Tuning a nanobody against a grape Copia-like domain

The target is a retrotransposon Copia-like N-terminal domain-containing protein from grapevine, Vitis vinifera. The site is a largely helical surface with a loop along one side, and the binder is a nanobody.

Target sequence: MAFSSSASSNVIFAPPNIGHLVSIKLSDTNYLIWSSQIVLVLKSHDLMGFVDGFEPCPSKSLDGSLNPAYILWNKKDQCVLSWINATLSDKVLASVYGITSAREVWSSLANKFASQSRTRVHHLKRKL

Starting nanobody: QVQLQESGGGSVQPGGSLTLSCAASGYTSSIDRMGWFRQAPGKENEGVAAITVGSGTTTYADSVKGRFTISRDNAKDTVYLRMNSLKPEDTAIYYCASSDLSTGLFGYFGYWGQGTQVTVSS

Predicted starting complex, target first:
Amino acid sequence: MAFSSSASSNVIFAPPNIGHLVSIKLSDTNYLIWSSQIVLVLKSHDLMGFVDGFEPCPSKSLDGSLNPAYILWNKKDQCVLSWINATLSDKVLASVYGITSAREVWSSLANKFASQSRTRVHHLKRKL
Amino acid sequence: QVQLQESGGGSVQPGGSLTLSCAASGYTSSIDRMGWFRQAPGKENEGVAAITVGSGTTTYADSVKGRFTISRDNAKDTVYLRMNSLKPEDTAIYYCASSDLSTGLFGYFGYWGQGTQVTVSS
């Protein structure tokens, strides 16, 4: 039972096991199904903001010292990043190797695969 | 393809108000969500407000809740961001963004406008 911790500075964030909720690995043919499973996990843990831009990275420094809000944010961001990476096939993981933010990986994958799906939806809508 | 055009940016004093508009054109029937993002100098792009076309459901960044209102004209493919009680920290380039049905259910905004500057200074 997750309590929202977006405002809390001292909550230890322990990543949940998502293997039961995301049973497939992202490949060339299953982006919509894969992303829907990830989104359900993200929404249930109040982490959607780390991929859609509504939880921006705080300043690393506050008044000349390391900002505690940045530290917590980074732990959550790296957790989301690790969940995404763990659900990618080897080929897809290689294509995003070296990206270190969850939002950037999410956007890269969406841009690569969703435009292919959008082309198909666009084609079908034109026929109607 | 969807094309987005922002308007309504400008300079305003702290405490003032400004309304941004974003007109969508092209294959707008595929739009799932429309929204606003902003980028201040030296900062990352951040979400400000978004609205889901079908349900009218809105999302706001915590920093703007109670001050900003997003709305959509049902007769047009246009969204508005009414910004009240503006602060110097709201100074940024504001971008309109949209998602489509193939991606928008999953928090991805694939189409972006060119941006409009909002400056709040005394």
């Amino acid at each position: 039972m997750a309590f929202s911790s977006s405002a809390s500075s001292n909550v230890i964030f322990a990543p949940p096991n998502i293997g039961h909720l995301v049973s497939i690995k992202l490949s060339d043919t299953n982006y919509l199904i894969w992303s829907s499973q990830i989104v359900l996990v993200l929404k249930s843990h109040d982490l959607m903001g780390f991929v859609d831009g509504f939880e921006p990275c705080p300043s690393k420094s506050l008044d000349g010292s390391l900002n505690p809000a940045y530290i917590l944010w980074n732990k959550k961001d790296q957790c989301v990043l690790s969940w995404i990476n763990a659900t990618l096939s080897d080929k897809v993981l290689a294509s995003v190797y070296g990206i270190t933010s969850a939002r950037e990986v999410w956007s890269s994958l969406a841009n690569k695969f969703a435009s292919q799906s959008r082309t198909r939806v666009h084609h079908l809508k034109r026929k109607l | 393809q969807v094309q987005l055009q922002e308007s309504g940016g400008g300079s305003v004093q702290p405490g003032g108000s400004l309304t941004l508009s974003c007109a969508a054109s092209g294959y707008t029937s595929s739009i799932d969500r429309m929204g606003w993002f902003r980028q201040a100098p030296g900062k990352e792009n951040e979400g400000v407000a978004a609205i889901t076309v079908g349900s009218g459901t809105t999302t706001y960044a915590d920093s703007v809740k109670g001050r900003f209102t997003i709305s959509r004209d049902n007769a047009k493919d246009t969204v508005y961001l009414r910004m009240n009680s503006l602060k110097p920290e709201d100074t940024a380039i504001y971008y309109c963004a949209s998602s489509d049905l193939s991606t928008g259910l999953f928090g991805y905004f694939g189409y972006w406008g060119q941006g409009t500057q909002v400056t709040v200074s005394s």

Residues are numbered sequentially along each chain, with no antibody numbering scheme. All structures and effects on binding described here come from computation, not experiment.

At the start, the nanobody's framework and CDR2 meet the target loop around F54, while CDR3 lies across the helices, reaching from target L32 and V39 to R118. Each design below is compared with the template, the best sequence up to that point.

The first design, D100->T/Y108->N, ranks far lower than the starting nanobody. Binder D100 had formed a salt bridge with target R118, while binder Y108 had rested on target S107, A110 and N111 and hydrogen bonded to the last. The variant has no reliable pose. Losing a charge and a broad ring together is a plausible cause, but the blame cannot be divided between them.

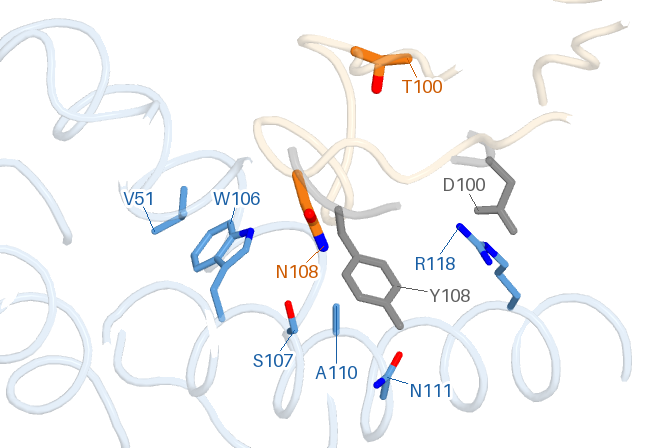
D100->T/Y108->N near target S107, A110, N111 and R118, with old side chains in gray, new ones in orange and target residues in blue. Here and below, any dashes link polar atoms that lie close in one sampled model; a bond that most other predictions lack is treated as absent in the text.

With A50->L/Y111->Q, predicted affinity is about the same. In CDR2, leucine touches target F54 just as alanine did. In CDR3, glutamine gives up the tyrosine's hydrogen bond and packing with target R118. The pose shifts, and binder T103 and Y108 lose touch with target A114 and S107, respectively. These losses make the even result hard to explain, and neither swap is kept.

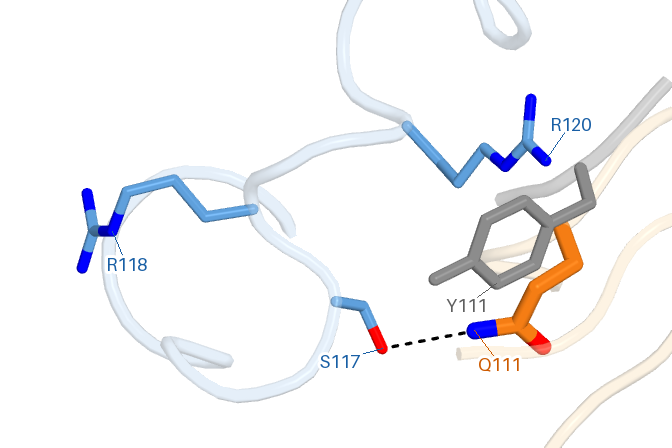
Y111->Q beside target S117, R118 and R120.

G107->K, in CDR3, is computed to be strongly unfavorable. The glycine only grazes target M48, V51, D52 and W106, and with lysine the model cannot settle on a pose. A long side chain may be hard to accommodate in this setting, though there are no dependable new contacts to confirm that.

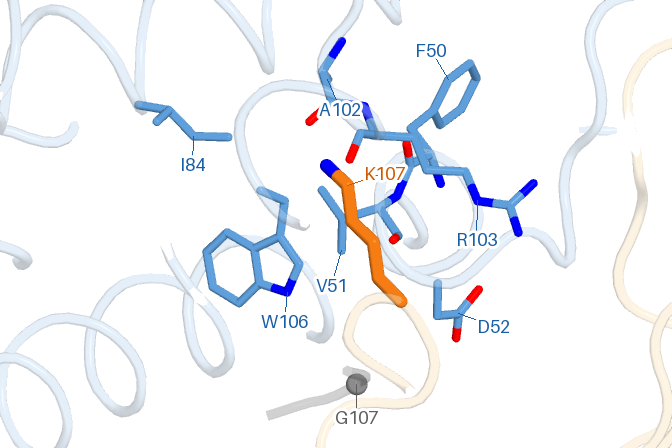
G107->K laid onto the template's pose, among target residues including V51, D52, R103 and W106.

Predicted affinity increases with T59->K in CDR2. The threonine lay against target F54, and lysine keeps that contact while adding a salt bridge to target D52. Its hydrocarbon stem suits an aromatic neighbor and its charged tip suits an acidic one, which may account for the gain. Framework E44 also picks up a hydrogen bond to the backbone of target C57. This design becomes the template.

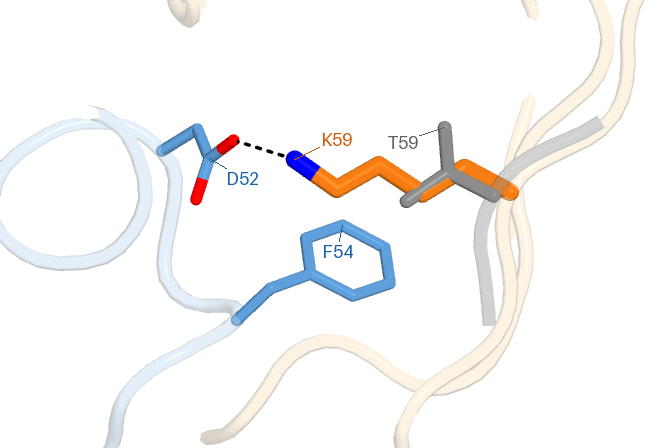
T59->K with target D52 and F54.

F106->V gives a better predicted binder. The CDR3 phenylalanine had spread over target L32, S35, S36, V39 and W106. Valine retains the packing on target V39 and W106, along with the backbone hydrogen bond to that tryptophan. The gain comes despite a smaller footprint, so perhaps a compact side chain lets the loop sit more comfortably. V106 joins K59 in the template.

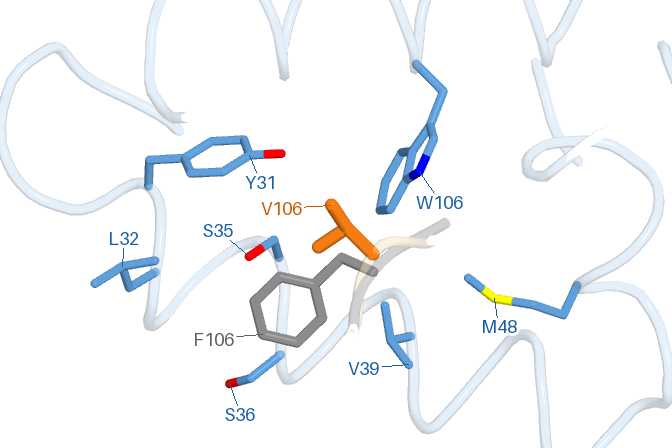
F106->V among target L32, S35, S36, V39 and W106.

For G107->V, predicted affinity is much lower. Valine presses on target M48 and D52, which glycine merely brushed, but the pose moves and binder V106 loses its backbone hydrogen bond to target W106. Branching so near the backbone probably disturbs the loop at a cost the added contact cannot repay.

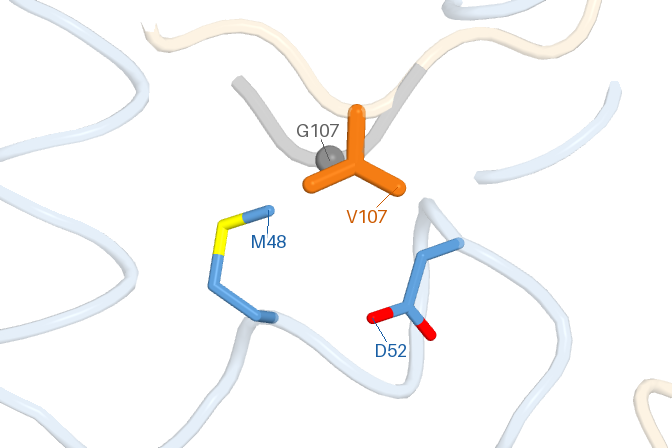
G107->V next to target M48 and D52.

Y108->H leaves the ranking essentially unchanged. Like tyrosine, histidine lies on target S107 and A110, and it meets target N111 with a hydrogen bond in place of packing. A smaller, more polar ring appears adequate on this stretch of helix. The template keeps its tyrosine.

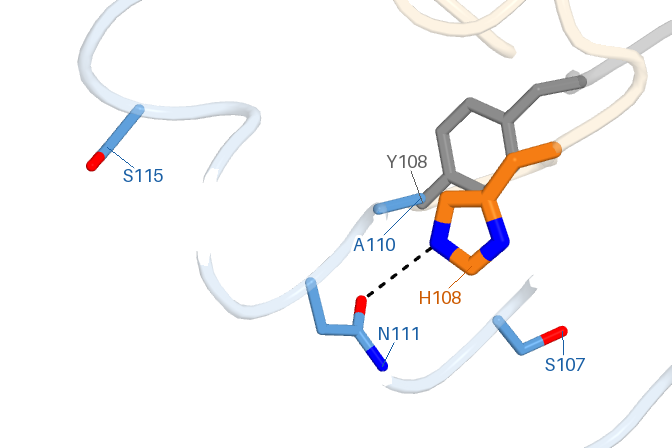
Y108->H against target S107, A110 and N111.

G107->M is a poorer predicted binder than the template. Methionine turns the glycine's faint contact with target M48 and D52 into real packing, yet does not benefit. Its drop is milder than valine's, perhaps because an unbranched chain adapts more easily, but it still puts a nonpolar group against a charged aspartate.

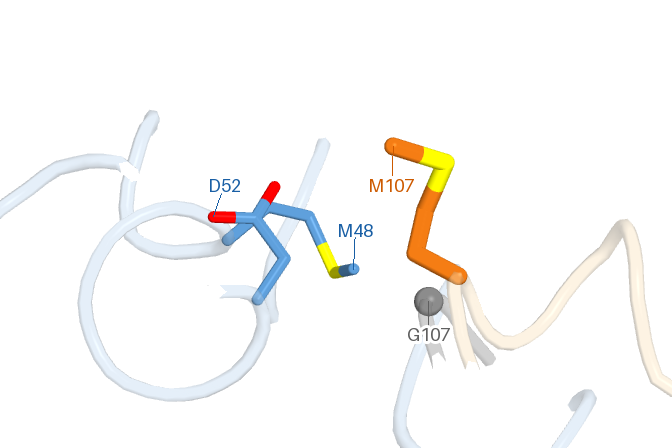
G107->M next to target M48 and D52.

Predicted affinity decreases sharply with K59->Y. The lysine had paired with target D52 and leaned on target F54, whereas the tyrosine variant cannot be placed with confidence. Lost charge is unlikely to be the whole story, since neutral threonine gave a defined pose here. The bulky, rigid ring may simply not fit.

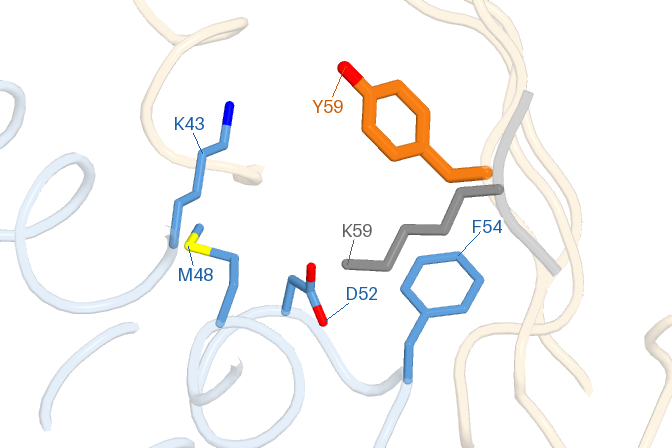
K59->Y near target K43, M48, D52 and F54.

A50->Y/S102->I ranks higher. In CDR2, alanine was by now scarcely touching target F54, and tyrosine packs against it. In CDR3, serine's hydrogen bond to the backbone of target A114 gives way to isoleucine packing on target L32 and S117. Better coverage of exposed hydrophobic side chains could explain the gain, though neither swap can claim it alone. It comes even as binder K59 loses its salt bridge to target D52. Both swaps enter the template.

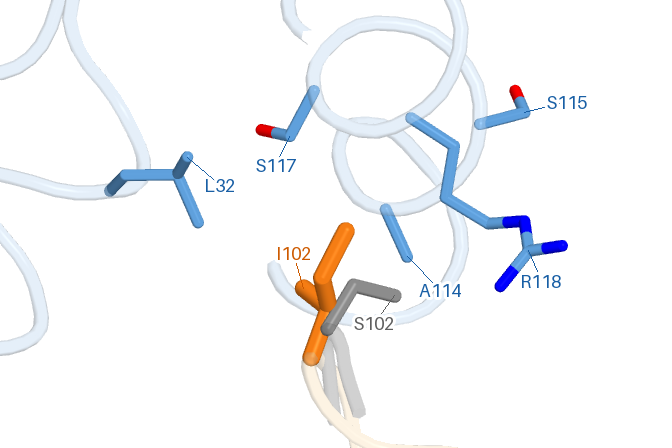
S102->I with target L32, A114, S117 and R118.

G107->R is computed to be roughly neutral. Where glycine hardly engaged the target, arginine packs on M48 and D52 and forms a salt bridge with D52, but it also approaches the like charge of target K43. Attraction may be offsetting repulsion and crowding. Positive charge alone cannot explain the tolerance, given how lysine fared, although that was on an earlier template. Glycine stays.

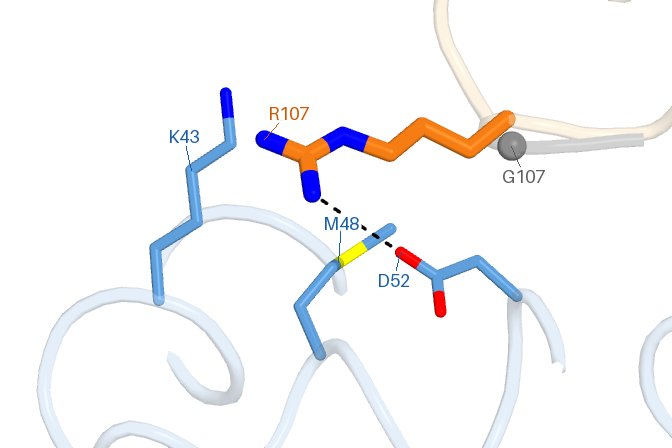
G107->R near target K43, M48 and D52.

Restoring the ring with V106->F lowers predicted affinity. Valine rests on target W106, while phenylalanine instead reaches target Y31, L32, S35, S36 and V39. Both keep the backbone hydrogen bond to the tryptophan. Valine has now ranked above phenylalanine in two backgrounds, suggesting that fit matters more here than the breadth of contact.

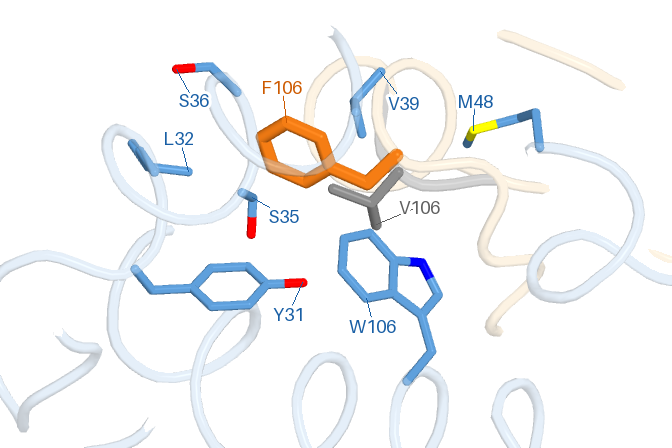
V106->F among target Y31, L32, S35, S36, V39 and W106.

I102->T makes little difference to predicted affinity. Threonine still packs on target L32 but lets go of target S117. That contact with the serine seems dispensable, and a small, partly polar residue can evidently serve. The swap is not adopted.

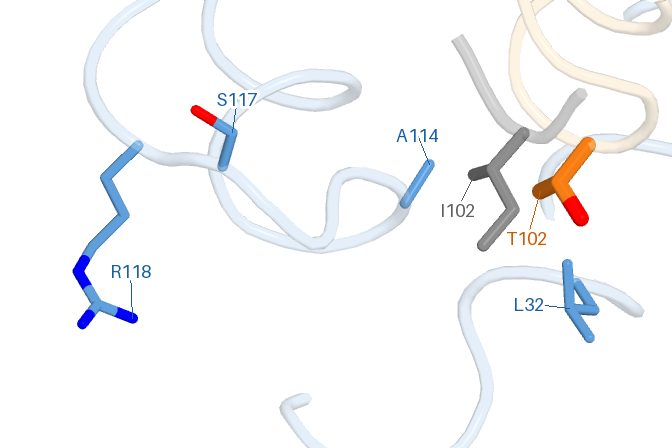
I102->T beside target L32, A114 and S117.

Y108->F ranks level with the template and is also set aside. Phenylalanine covers the same target residues as tyrosine, S107, A110 and N111. Together with the histidine result, this suggests that the flat ring does the work and the hydroxyl adds little.

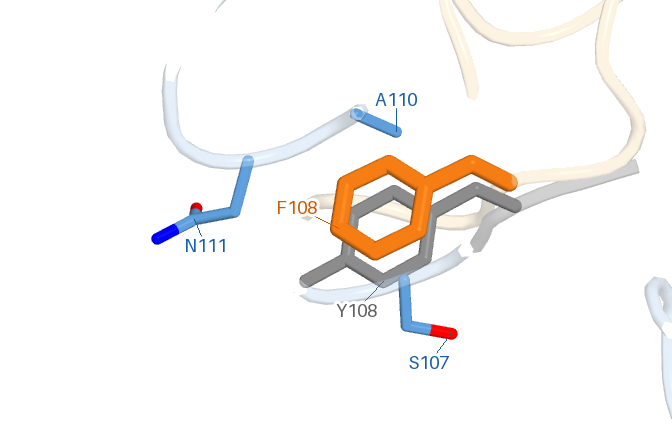
Y108->F against target S107, A110 and N111.

With L105->G in CDR3, predicted affinity holds steady. Leucine and glycine both make only glancing contact with target V39 and M48, so there is little packing to lose. Binder K59 regains its salt bridge to target D52 with no net gain, another hint that this pairing is not decisive. The template retains leucine.

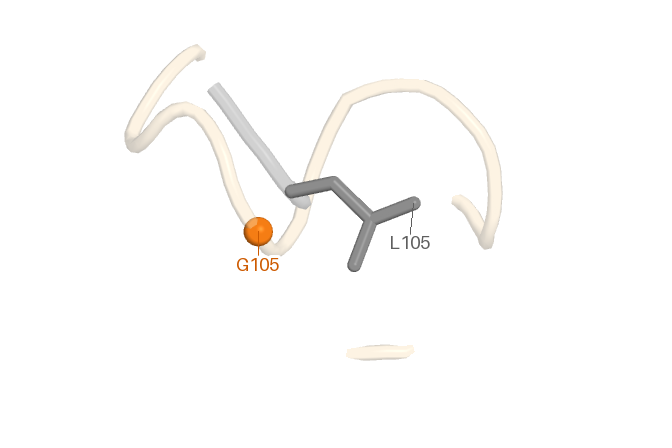
L105->G, with no target residue near enough to be drawn.

I102->L is neither a better nor a poorer predicted binder. Leucine keeps the contact with target L32 and trades target S117 for A114. Isoleucine, threonine and leucine all reach L32 and rank alike, so the exact shape appears to matter little. Isoleucine remains.

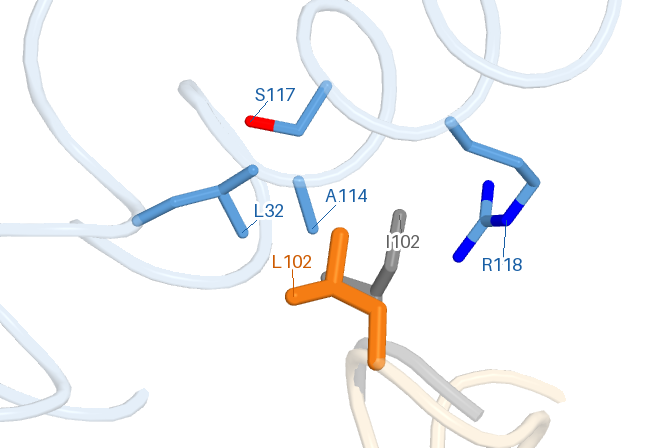
I102->L beside target L32, A114 and S117.

Y27->R/Y108->F produces no clear change in rank. In CDR1, tyrosine only skimmed target R118, and arginine makes no lasting contact. Phenylalanine again sits on target S107, A110 and N111. Since Y108->F was neutral by itself, binder position 27 probably contributes little, and neither swap is carried forward.

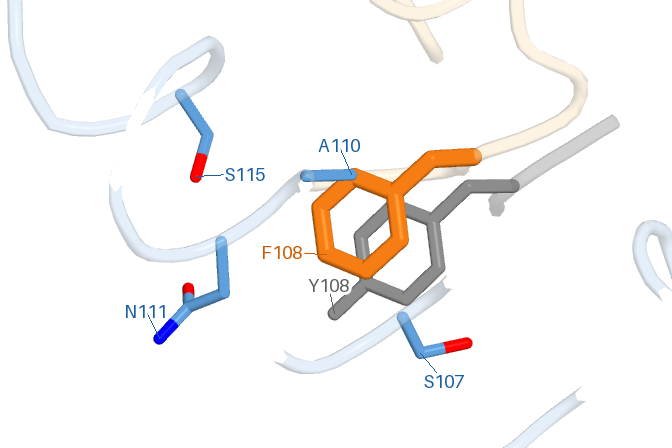
Y108->F with target S107, A110, N111 and S115.

The best design overall is therefore A50->Y/T59->K/S102->I/F106->V. It ranks far higher than the starting nanobody, and its interface is predicted with confidence.

Final nanobody: QVQLQESGGGSVQPGGSLTLSCAASGYTSSIDRMGWFRQAPGKENEGVAYITVGSGTTKYADSVKGRFTISRDNAKDTVYLRMNSLKPEDTAIYYCASSDLITGLVGYFGYWGQGTQVTVSS

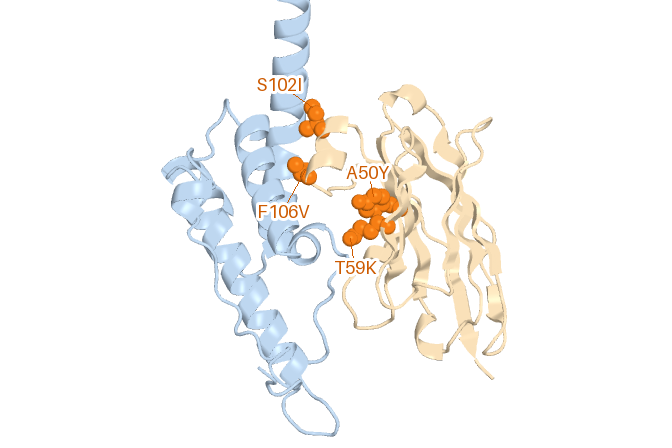
The final complex, with the target in pale blue, the nanobody in pale orange and the side chains that differ from the start as orange spheres.

Against this target, the predictions favor a binder that grips both the loop and the helices. On the loop side, binder Y50 and K59 pack on target F54. Slender, positive lysine is the preferred residue tried at 59, even though its salt bridge to target D52 comes and goes. The framework contributes too, with N45 hydrogen bonding to target R103, E46 resting on target P56 and G47 pairing backbones with target G53, although these positions were never varied.

On the helices, the predictions favor compact valine at binder position 106, with its backbone hydrogen bond to target W106 intact. Position 108 does well with a ring over target S107, A110 and N111, whether tyrosine, phenylalanine or histidine. Position 102 accepts isoleucine, leucine or threonine against target L32, and was improved only in tandem with Y50. Binder D100 stays against target R118.

The swaps to avoid, by these predictions, are tyrosine at binder position 59, phenylalanine at 106, and the combined loss of D100 and the ring at 108. Binder position 107 is best left as glycine: arginine only breaks even, and lysine, valine and methionine all lower predicted affinity.